# Mutating a minibinder against a bacterial PspA/IM30 family protein

Target sequence: MALITRLSRLFQADFHAVLDRIEEPDIQLKQAIREMRIELQQNEQRLALLQHEAEQLSNLATDCKNKIVTFDEELDICFAAKKEDLARDLIKRKLETTRQFESTERQIATIHSSTKKLESGIEEYRDQLENMNQKLELLVTEIDSHPSSGHFSSVGAGVRAEDIEIAFLREKQLRSAS

Starting binder: MSKKSRRREAIIELIEEMMEFFLNQFRILAEIIDELSDSDDGSSDEALEEAREALRQLMRNFYSLFGPFLNAL

Co-folded model of the target and the binder:
Amino acid sequence: MALITRLSRLFQADFHAVLDRIEEPDIQLKQAIREMRIELQQNEQRLALLQHEAEQLSNLATDCKNKIVTFDEELDICFAAKKEDLARDLIKRKLETTRQFESTERQIATIHSSTKKLESGIEEYRDQLENMNQKLELLVTEIDSHPSSGHFSSVGAGVRAEDIEIAFLREKQLRSAS
Amino acid sequence: MSKKSRRREAIIELIEEMMEFFLNQFRILAEIIDELSDSDDGSSDEALEEAREALRQLMRNFYSLFGPFLNAL
């Protein structure tokens, strides 16, 4: 519960006051993006593990189906030979294998559903992480230059008043020999 | 509004976007755990424990990433 309480306070926080207490928030955000890339790689590894498990279960399901076919062939022989006790043994094994097949099929369906959820999350994660990185790069370089992103384009060739002011300050600073 | 103030607002928006992203990842993992828990078959216990470990790791990563901001509150 302490984690949920701390998360709630973080989402309700006045980040203007919090930023005054944090040294070099740009460096913290760069580190955050780097660690988010590592988490993305871990999620891709988890996806690969789920896909491998689904493949192993599919092989098991195929083995179950093949055994059931074999049991049915042997049952035909046992009934033709009137070996009823042996037929009962084969029926037991067939029922056990059928239950295993049905359980394996349910596991495959669950893993496929979880795989699709993780895949969708990874794609959204990748897109969001790249957008966040671009915003951070623009933030770091905005002191020295203007943004060139098409998302902020205007009829005035993408030059905004704040871009002009940043450029003015750079030109002035270069000429002051400092 | 000054350029320093605009920069601070952009940083805050980025922090909020990162936090929303983590909430979505928590939601996705919680949905996977719920689905795996609904299996009435004991052979999904390994996948369920792996999903729970993934959630624990995501919580650790969130604390590592946002620890400085949490400590400043």

None of these binders has been made or tested, so every structure and binding effect is a computed prediction.

## Asn61 to Gln

Q: The binder's Asn61 hydrogen-bonds to target Glu39. Does Asn61 to Gln improve the fit at the interface?

A: No, predicted binding is essentially unchanged. The longer amide packs against and hydrogen-bonds to target Glu35 instead, apparently an even trade. The starting binder remains the best design so far.

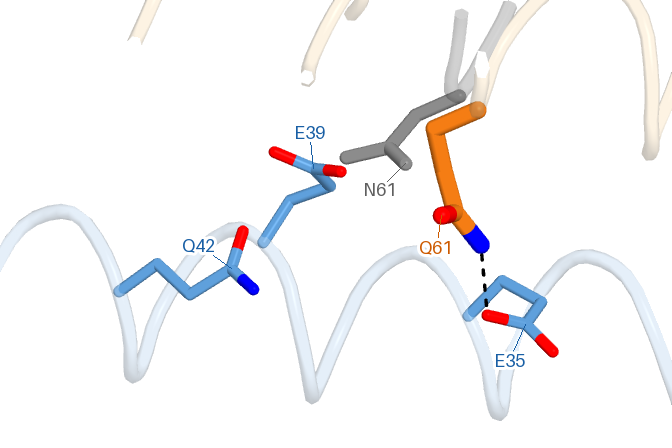
Binder Asn61 to Gln, with the old side chain gray, the new one orange, and target Glu35, Glu39 and Gln42 blue. In every panel, a dashed line is a polar contact in that particular model; the text counts only contacts that most of the models share.

## Glu9 to Asp

Q: Binder Glu9 lies against target His16 and hydrogen-bonds to it. Would Glu9 to Asp hurt how the binder sticks?

A: No, it is predicted to have no real effect. The shorter aspartate hardly reaches His16, which suggests that this bond is dispensable. Glu9 stays.

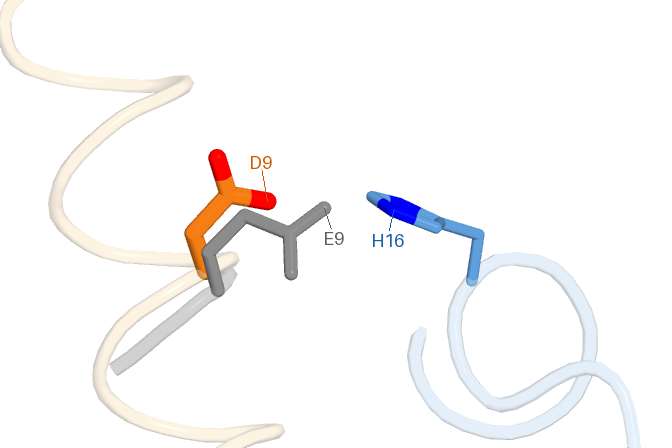
Binder Glu9 to Asp beside target His16.

## Phe22 to Ser

Q: Binder Phe22 rests on target Met36. Does binding get worse or better with Phe22 to Ser?

A: Most likely neither, by the prediction. Serine only grazes Met36, but binder Phe26 picks up target Leu7, which may compensate. The mutation is not kept.

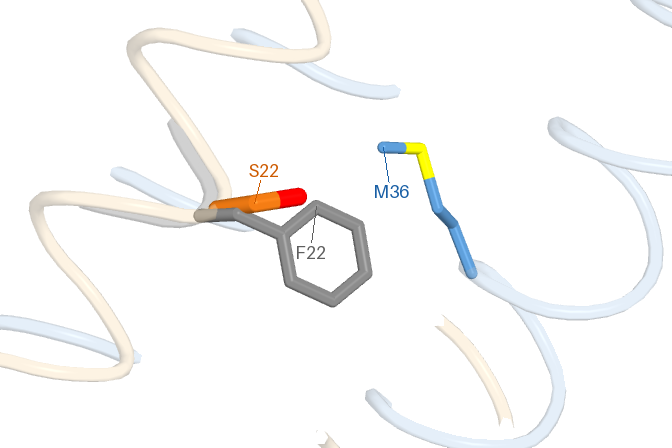
Binder Phe22 to Ser beside target Met36.

## Gln57 to Asn

Q: Binder Gln57 only brushes target Gln42 and Arg46. Is the Gln57 to Asn variant going to bind worse?

A: No, it is expected to bind about equally. Asparagine is just as loosely engaged, so there seems to be little to lose. Gln57 stays.

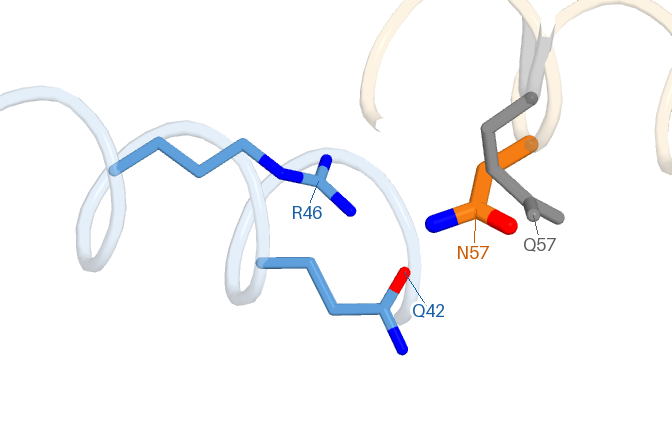
Binder Gln57 to Asn near target Gln42 and Arg46.

## Glu9 to Tyr and Leu36 to His

Q: Binder Glu9 hydrogen-bonds to target His16, and binder Leu36 skims target Thr110 and Ser114. Do Glu9 to Tyr and Leu36 to His improve complementarity?

A: No, modelled binding holds about steady. Tyr9 lies against His16 without the bond, while His36 meets Thr110 and hydrogen-bonds to Ser114. Binder Ile11 loses target Leu139, so gains and losses may cancel. Neither mutation is kept.

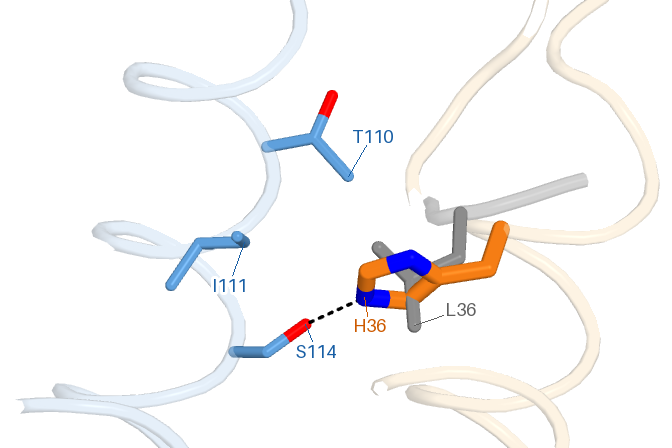
Binder Leu36 to His with target Thr110, Ile111 and Ser114.

## Phe62 to Arg

Q: Binder Phe62 sits against target Leu7 and Leu10. Would Phe62 to Arg hurt binding?

A: No, the prediction shows little effect. Arginine leans on target Leu3, presumably through its hydrocarbon stem, and binder Phe22 trades target Met36 for Leu7. That rearrangement may cover for the missing ring. Phe62 stays.

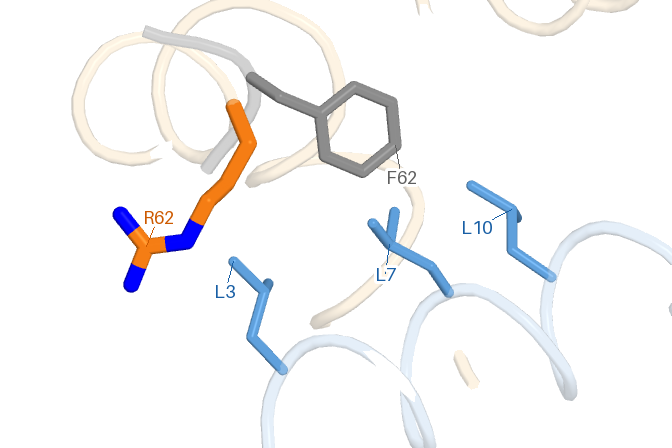
Binder Phe62 to Arg among target Leu3, Leu7 and Leu10.

## Leu14 to Gly

Q: Binder Leu14, on the first helix, nestles among target Leu29, Met132 and Leu136. Is binding worse or better with Leu14 to Gly?

A: Worse, most likely, according to the prediction. The variant cannot be placed reliably on the target, so its contacts are unknown. Glycine probably leaves this hydrophobic patch unfilled and may also weaken the helix. Leu14 stays.

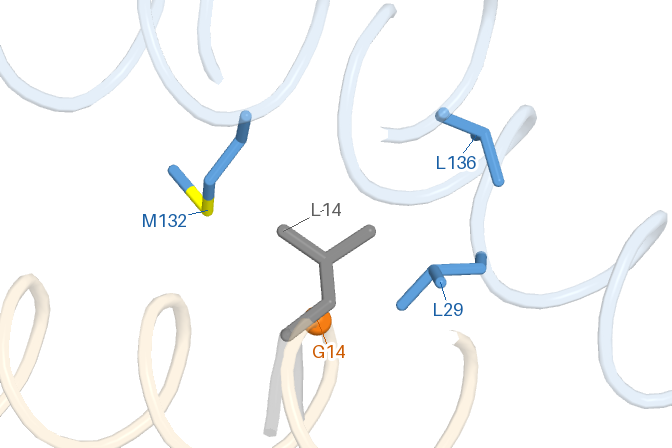
Binder Leu14 to Gly with target Leu29, Met132 and Leu136.

## Glu35 to Arg and Leu70 to Val

Q: Binder Glu35 hydrogen-bonds to target Ser113 and forms a salt bridge with target Lys117, while binder Leu70 touches target Arg6 and Leu10. Will Glu35 to Arg with Leu70 to Val bind worse?

A: No, about equally in the prediction, although the binder shifts position. Arg35 only brushes target Thr110, and Val70 keeps Leu10 alone. New contacts, including a hydrogen bond from binder Gln25 to target Asn43, may offset the lost salt bridge. Neither mutation is kept.

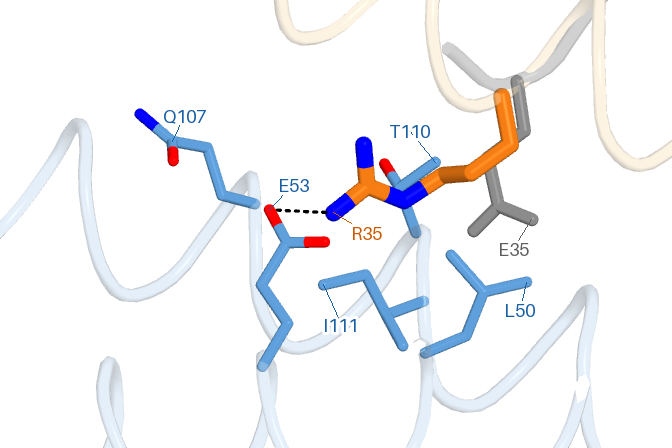
Binder Glu35 to Arg, with the old binder laid onto the new pose, near target Leu50, Glu53, Gln107, Thr110 and Ile111.

## Phe21 to Ser

Q: Binder Phe21, on the first helix, presses against target Met36, Tyr125, Gln128 and Met132. Does Phe21 to Ser improve complementarity?

A: Yes, predicted binding improves greatly. Serine gives up the ring's packing and hydrogen-bonds to Gln128. Perhaps the ring crowds this partly polar site, and a small hydroxyl side chain lets the helix settle, though the contacts alone do not explain so large a gain. This variant becomes the best design so far.

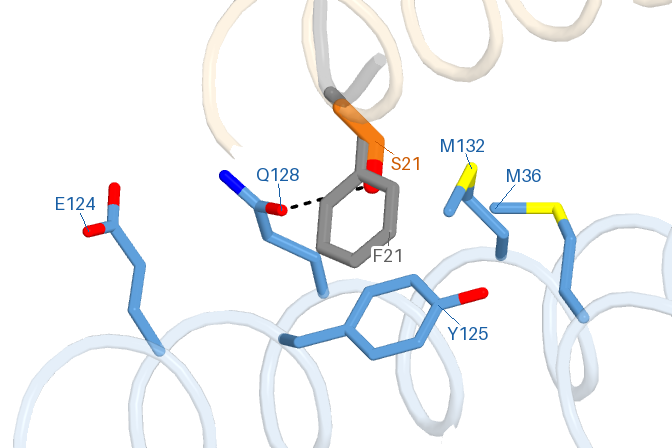
Binder Phe21 to Ser with target Met36, Glu124, Tyr125, Gln128 and Met132.

## Glu31 to Gly and Leu65 to Phe

Q: In the Ser21 design, binder Glu31 grazes target Lys117, and binder Leu65 contacts target Ala32 and Glu35. Would Glu31 to Gly and Leu65 to Phe hurt?

A: No, they are predicted to make little difference. Gly31 remains marginal, and Phe65 spreads over target Gln28, Leu29 and Ala32. Binder Pro68, Ala72 and Leu73 lose some packing, so the larger ring may simply redistribute contact. Neither mutation is kept.

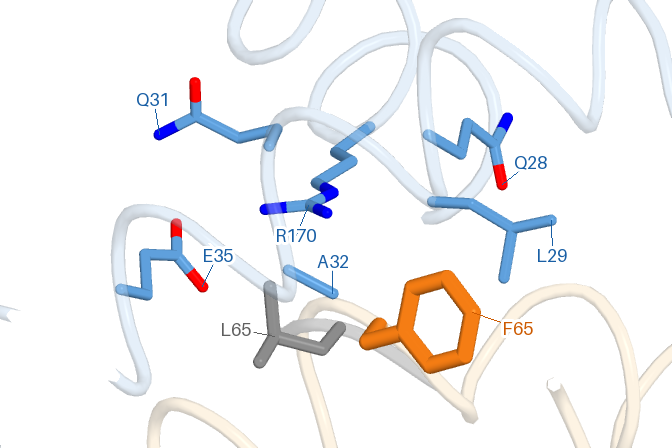
Binder Leu65 to Phe with target Gln28, Leu29, Gln31, Ala32 and Glu35.

## Asp41 to Ala and Glu50 to Gln

Q: In the best design so far, binder Asp41, in the loop, forms a salt bridge with target Arg106, and binder Glu50, on the second helix, forms one with target Arg46. Is binding worse or better with Asp41 to Ala and Glu50 to Gln?

A: Better, most likely, as modelled. Ala41 tucks against target Arg106 and Gln107, while Gln50 lightly touches target Arg46 and Leu49. Binder Leu36 now rests on target Ser114, and binder Gln57 hydrogen-bonds to target Gln42. Salt bridges can be worth little when water competes for the charges, so closer packing may outweigh their loss. Neither mutation can be credited alone, and both join Ser21 in the best design so far.

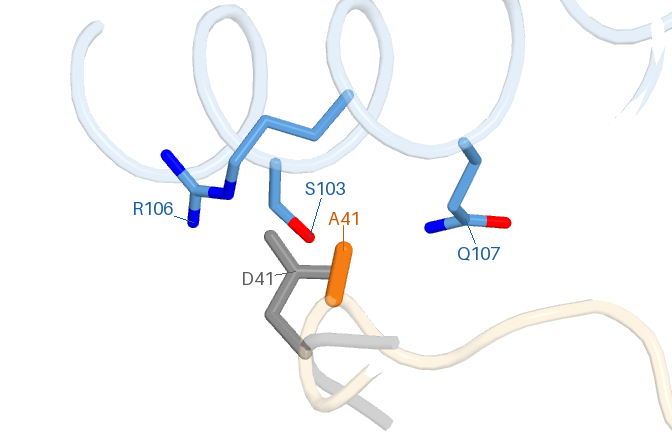
Binder Asp41 to Ala with target Ser103, Arg106 and Gln107.

## Leu36 to Glu and Arg60 to His

Q: Binder Leu36 now rests on target Ser114, and binder Arg60 has no lasting target contact. Is the variant with Leu36 to Glu and Arg60 to His going to bind worse?

A: Yes, it is predicted to bind far worse. Glu36 hydrogen-bonds to Ser114, and His60 still has no steady partner. Binder Glu35 loses its own bond to Ser114, and binder Ile32 leaves target Leu118. Since the earlier His36 variant was tolerated, the new negative charge may be the trouble rather than polarity, but His60 cannot be ruled out. Both mutations are dropped.

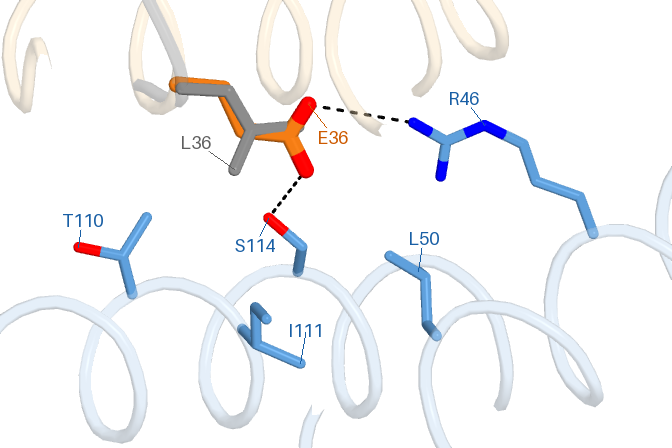
Binder Leu36 to Glu with target Arg46, Leu50, Thr110, Ile111 and Ser114.

## Glu31 to Asp and Ser64 to Val

Q: Binder Glu31 grazes target Lys117, and binder Ser64 hydrogen-bonds to target Glu35. Do Glu31 to Asp and Ser64 to Val improve the fit?

A: No, computed binding is about the same. Asp31 stays at the fringe of Lys117, and Val64, lacking a hydroxyl, merely brushes the target's Glu35. The lost bond appears to matter little. Neither mutation is kept.

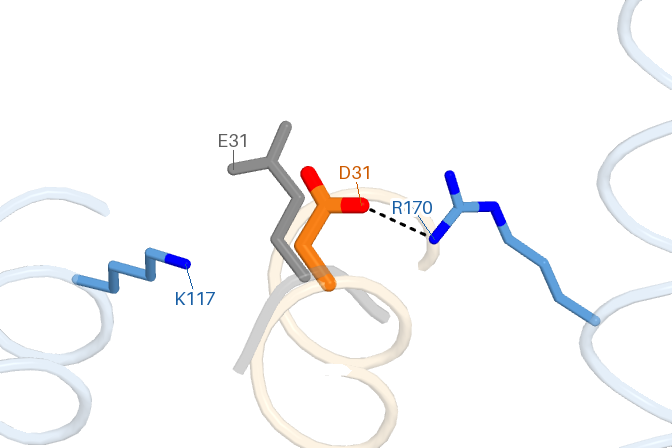
Binder Glu31 to Asp near target Lys117 and Arg170.

## Glu31 to Asp and Asp40 to Gly

Q: Binder Glu31 is only just in touch with target Lys117, and the binder's loop residue Asp40 has no steady partner. Would Glu31 to Asp with Asp40 to Gly hurt?

A: No, no real effect is expected. This time Asp31 forms a salt bridge with Lys117, while Gly40 stays unengaged. A bridge that comes and goes between variants is probably weak. Neither mutation is kept.

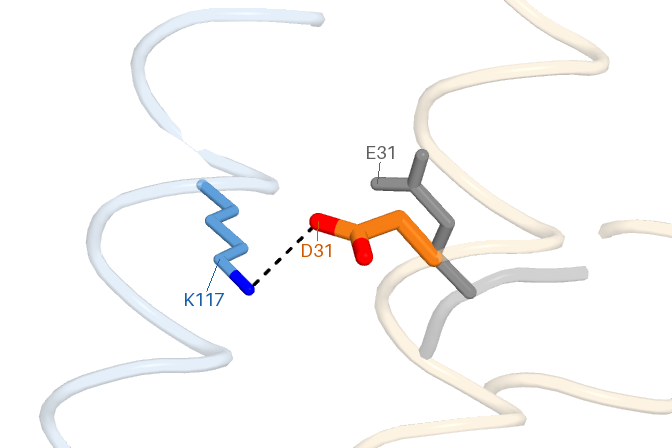
Binder Glu31 to Asp beside target Lys117.

## Glu17 to Lys and Arg56 to Tyr

Q: Binder Glu17 lies on target Met132 and forms a salt bridge with target Lys135, while binder Arg56 makes no stable target contact. Is binding worse or better with Glu17 to Lys and Arg56 to Tyr?

A: Most likely neither, in the prediction. Lys17 lies along Met132 and Lys135 despite the charge reversal, and Tyr56 finds no partner. Packing by the side chain's stem may matter more here than its charge. Neither mutation is kept.

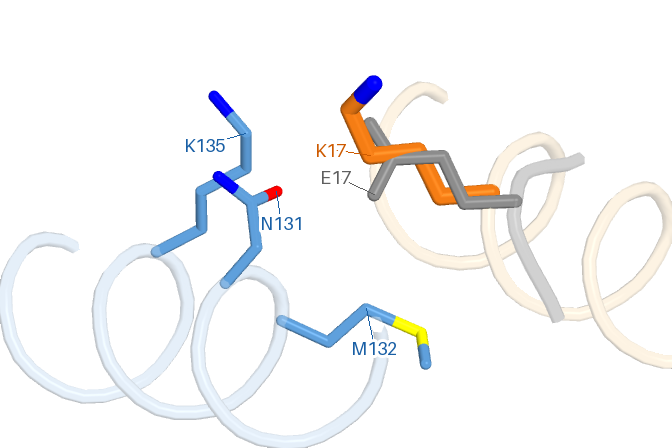
Binder Glu17 to Lys with target Asn131, Met132 and Lys135.

## The best design overall

The best design carries Phe21 to Ser, Asp41 to Ala and Glu50 to Gln. It is predicted to bind far better than the starting binder, and its interface is modelled with confidence.

Final binder: MSKKSRRREAIIELIEEMMESFLNQFRILAEIIDELSDSDAGSSDEALEQAREALRQLMRNFYSLFGPFLNAL

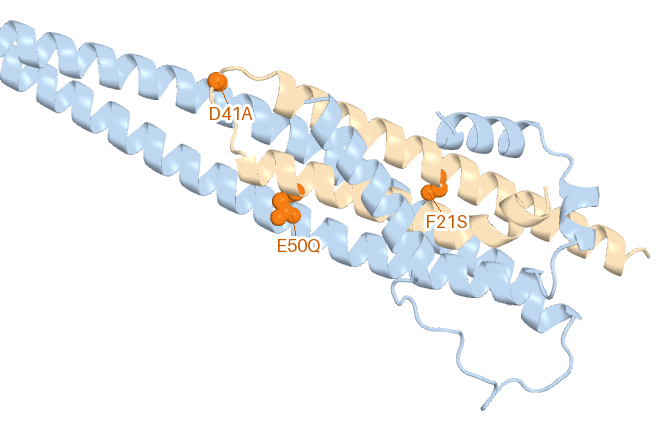
The final complex, with the target pale blue, the binder pale orange, and side chains that differ from the start as orange spheres.

## What this target wants from a binder

The predictions favor a hydrophobic face on the binder's first helix. Binder Leu14 and Met18 cover the patch around target Leu29 and Met132, while binder Ile11, Ile12 and Ile15 reach target Phe15 and Leu19. Toward the binder's far end, Phe62, Phe66, Leu70 and Leu73 surround target Leu10. Many of these positions were never mutated, and the clearest evidence is for keeping a hydrophobic side chain at 14.

At binder position 21, the predictions strongly prefer serine, small and able to hydrogen-bond to target Gln128, over phenylalanine. They also favor uncharged Ala41 and Gln50, as a pair, over acids facing target Arg106 and Arg46. Binder positions 9, 17 and 31 appear tolerant, and extra hydrogen bonds or salt bridges do not reliably raise predicted affinity.

The predictions argue against glycine at binder position 14, a return to the bulky ring at 21, and Glu36 together with His60, where the acid beside target Ser114 is the likelier cause.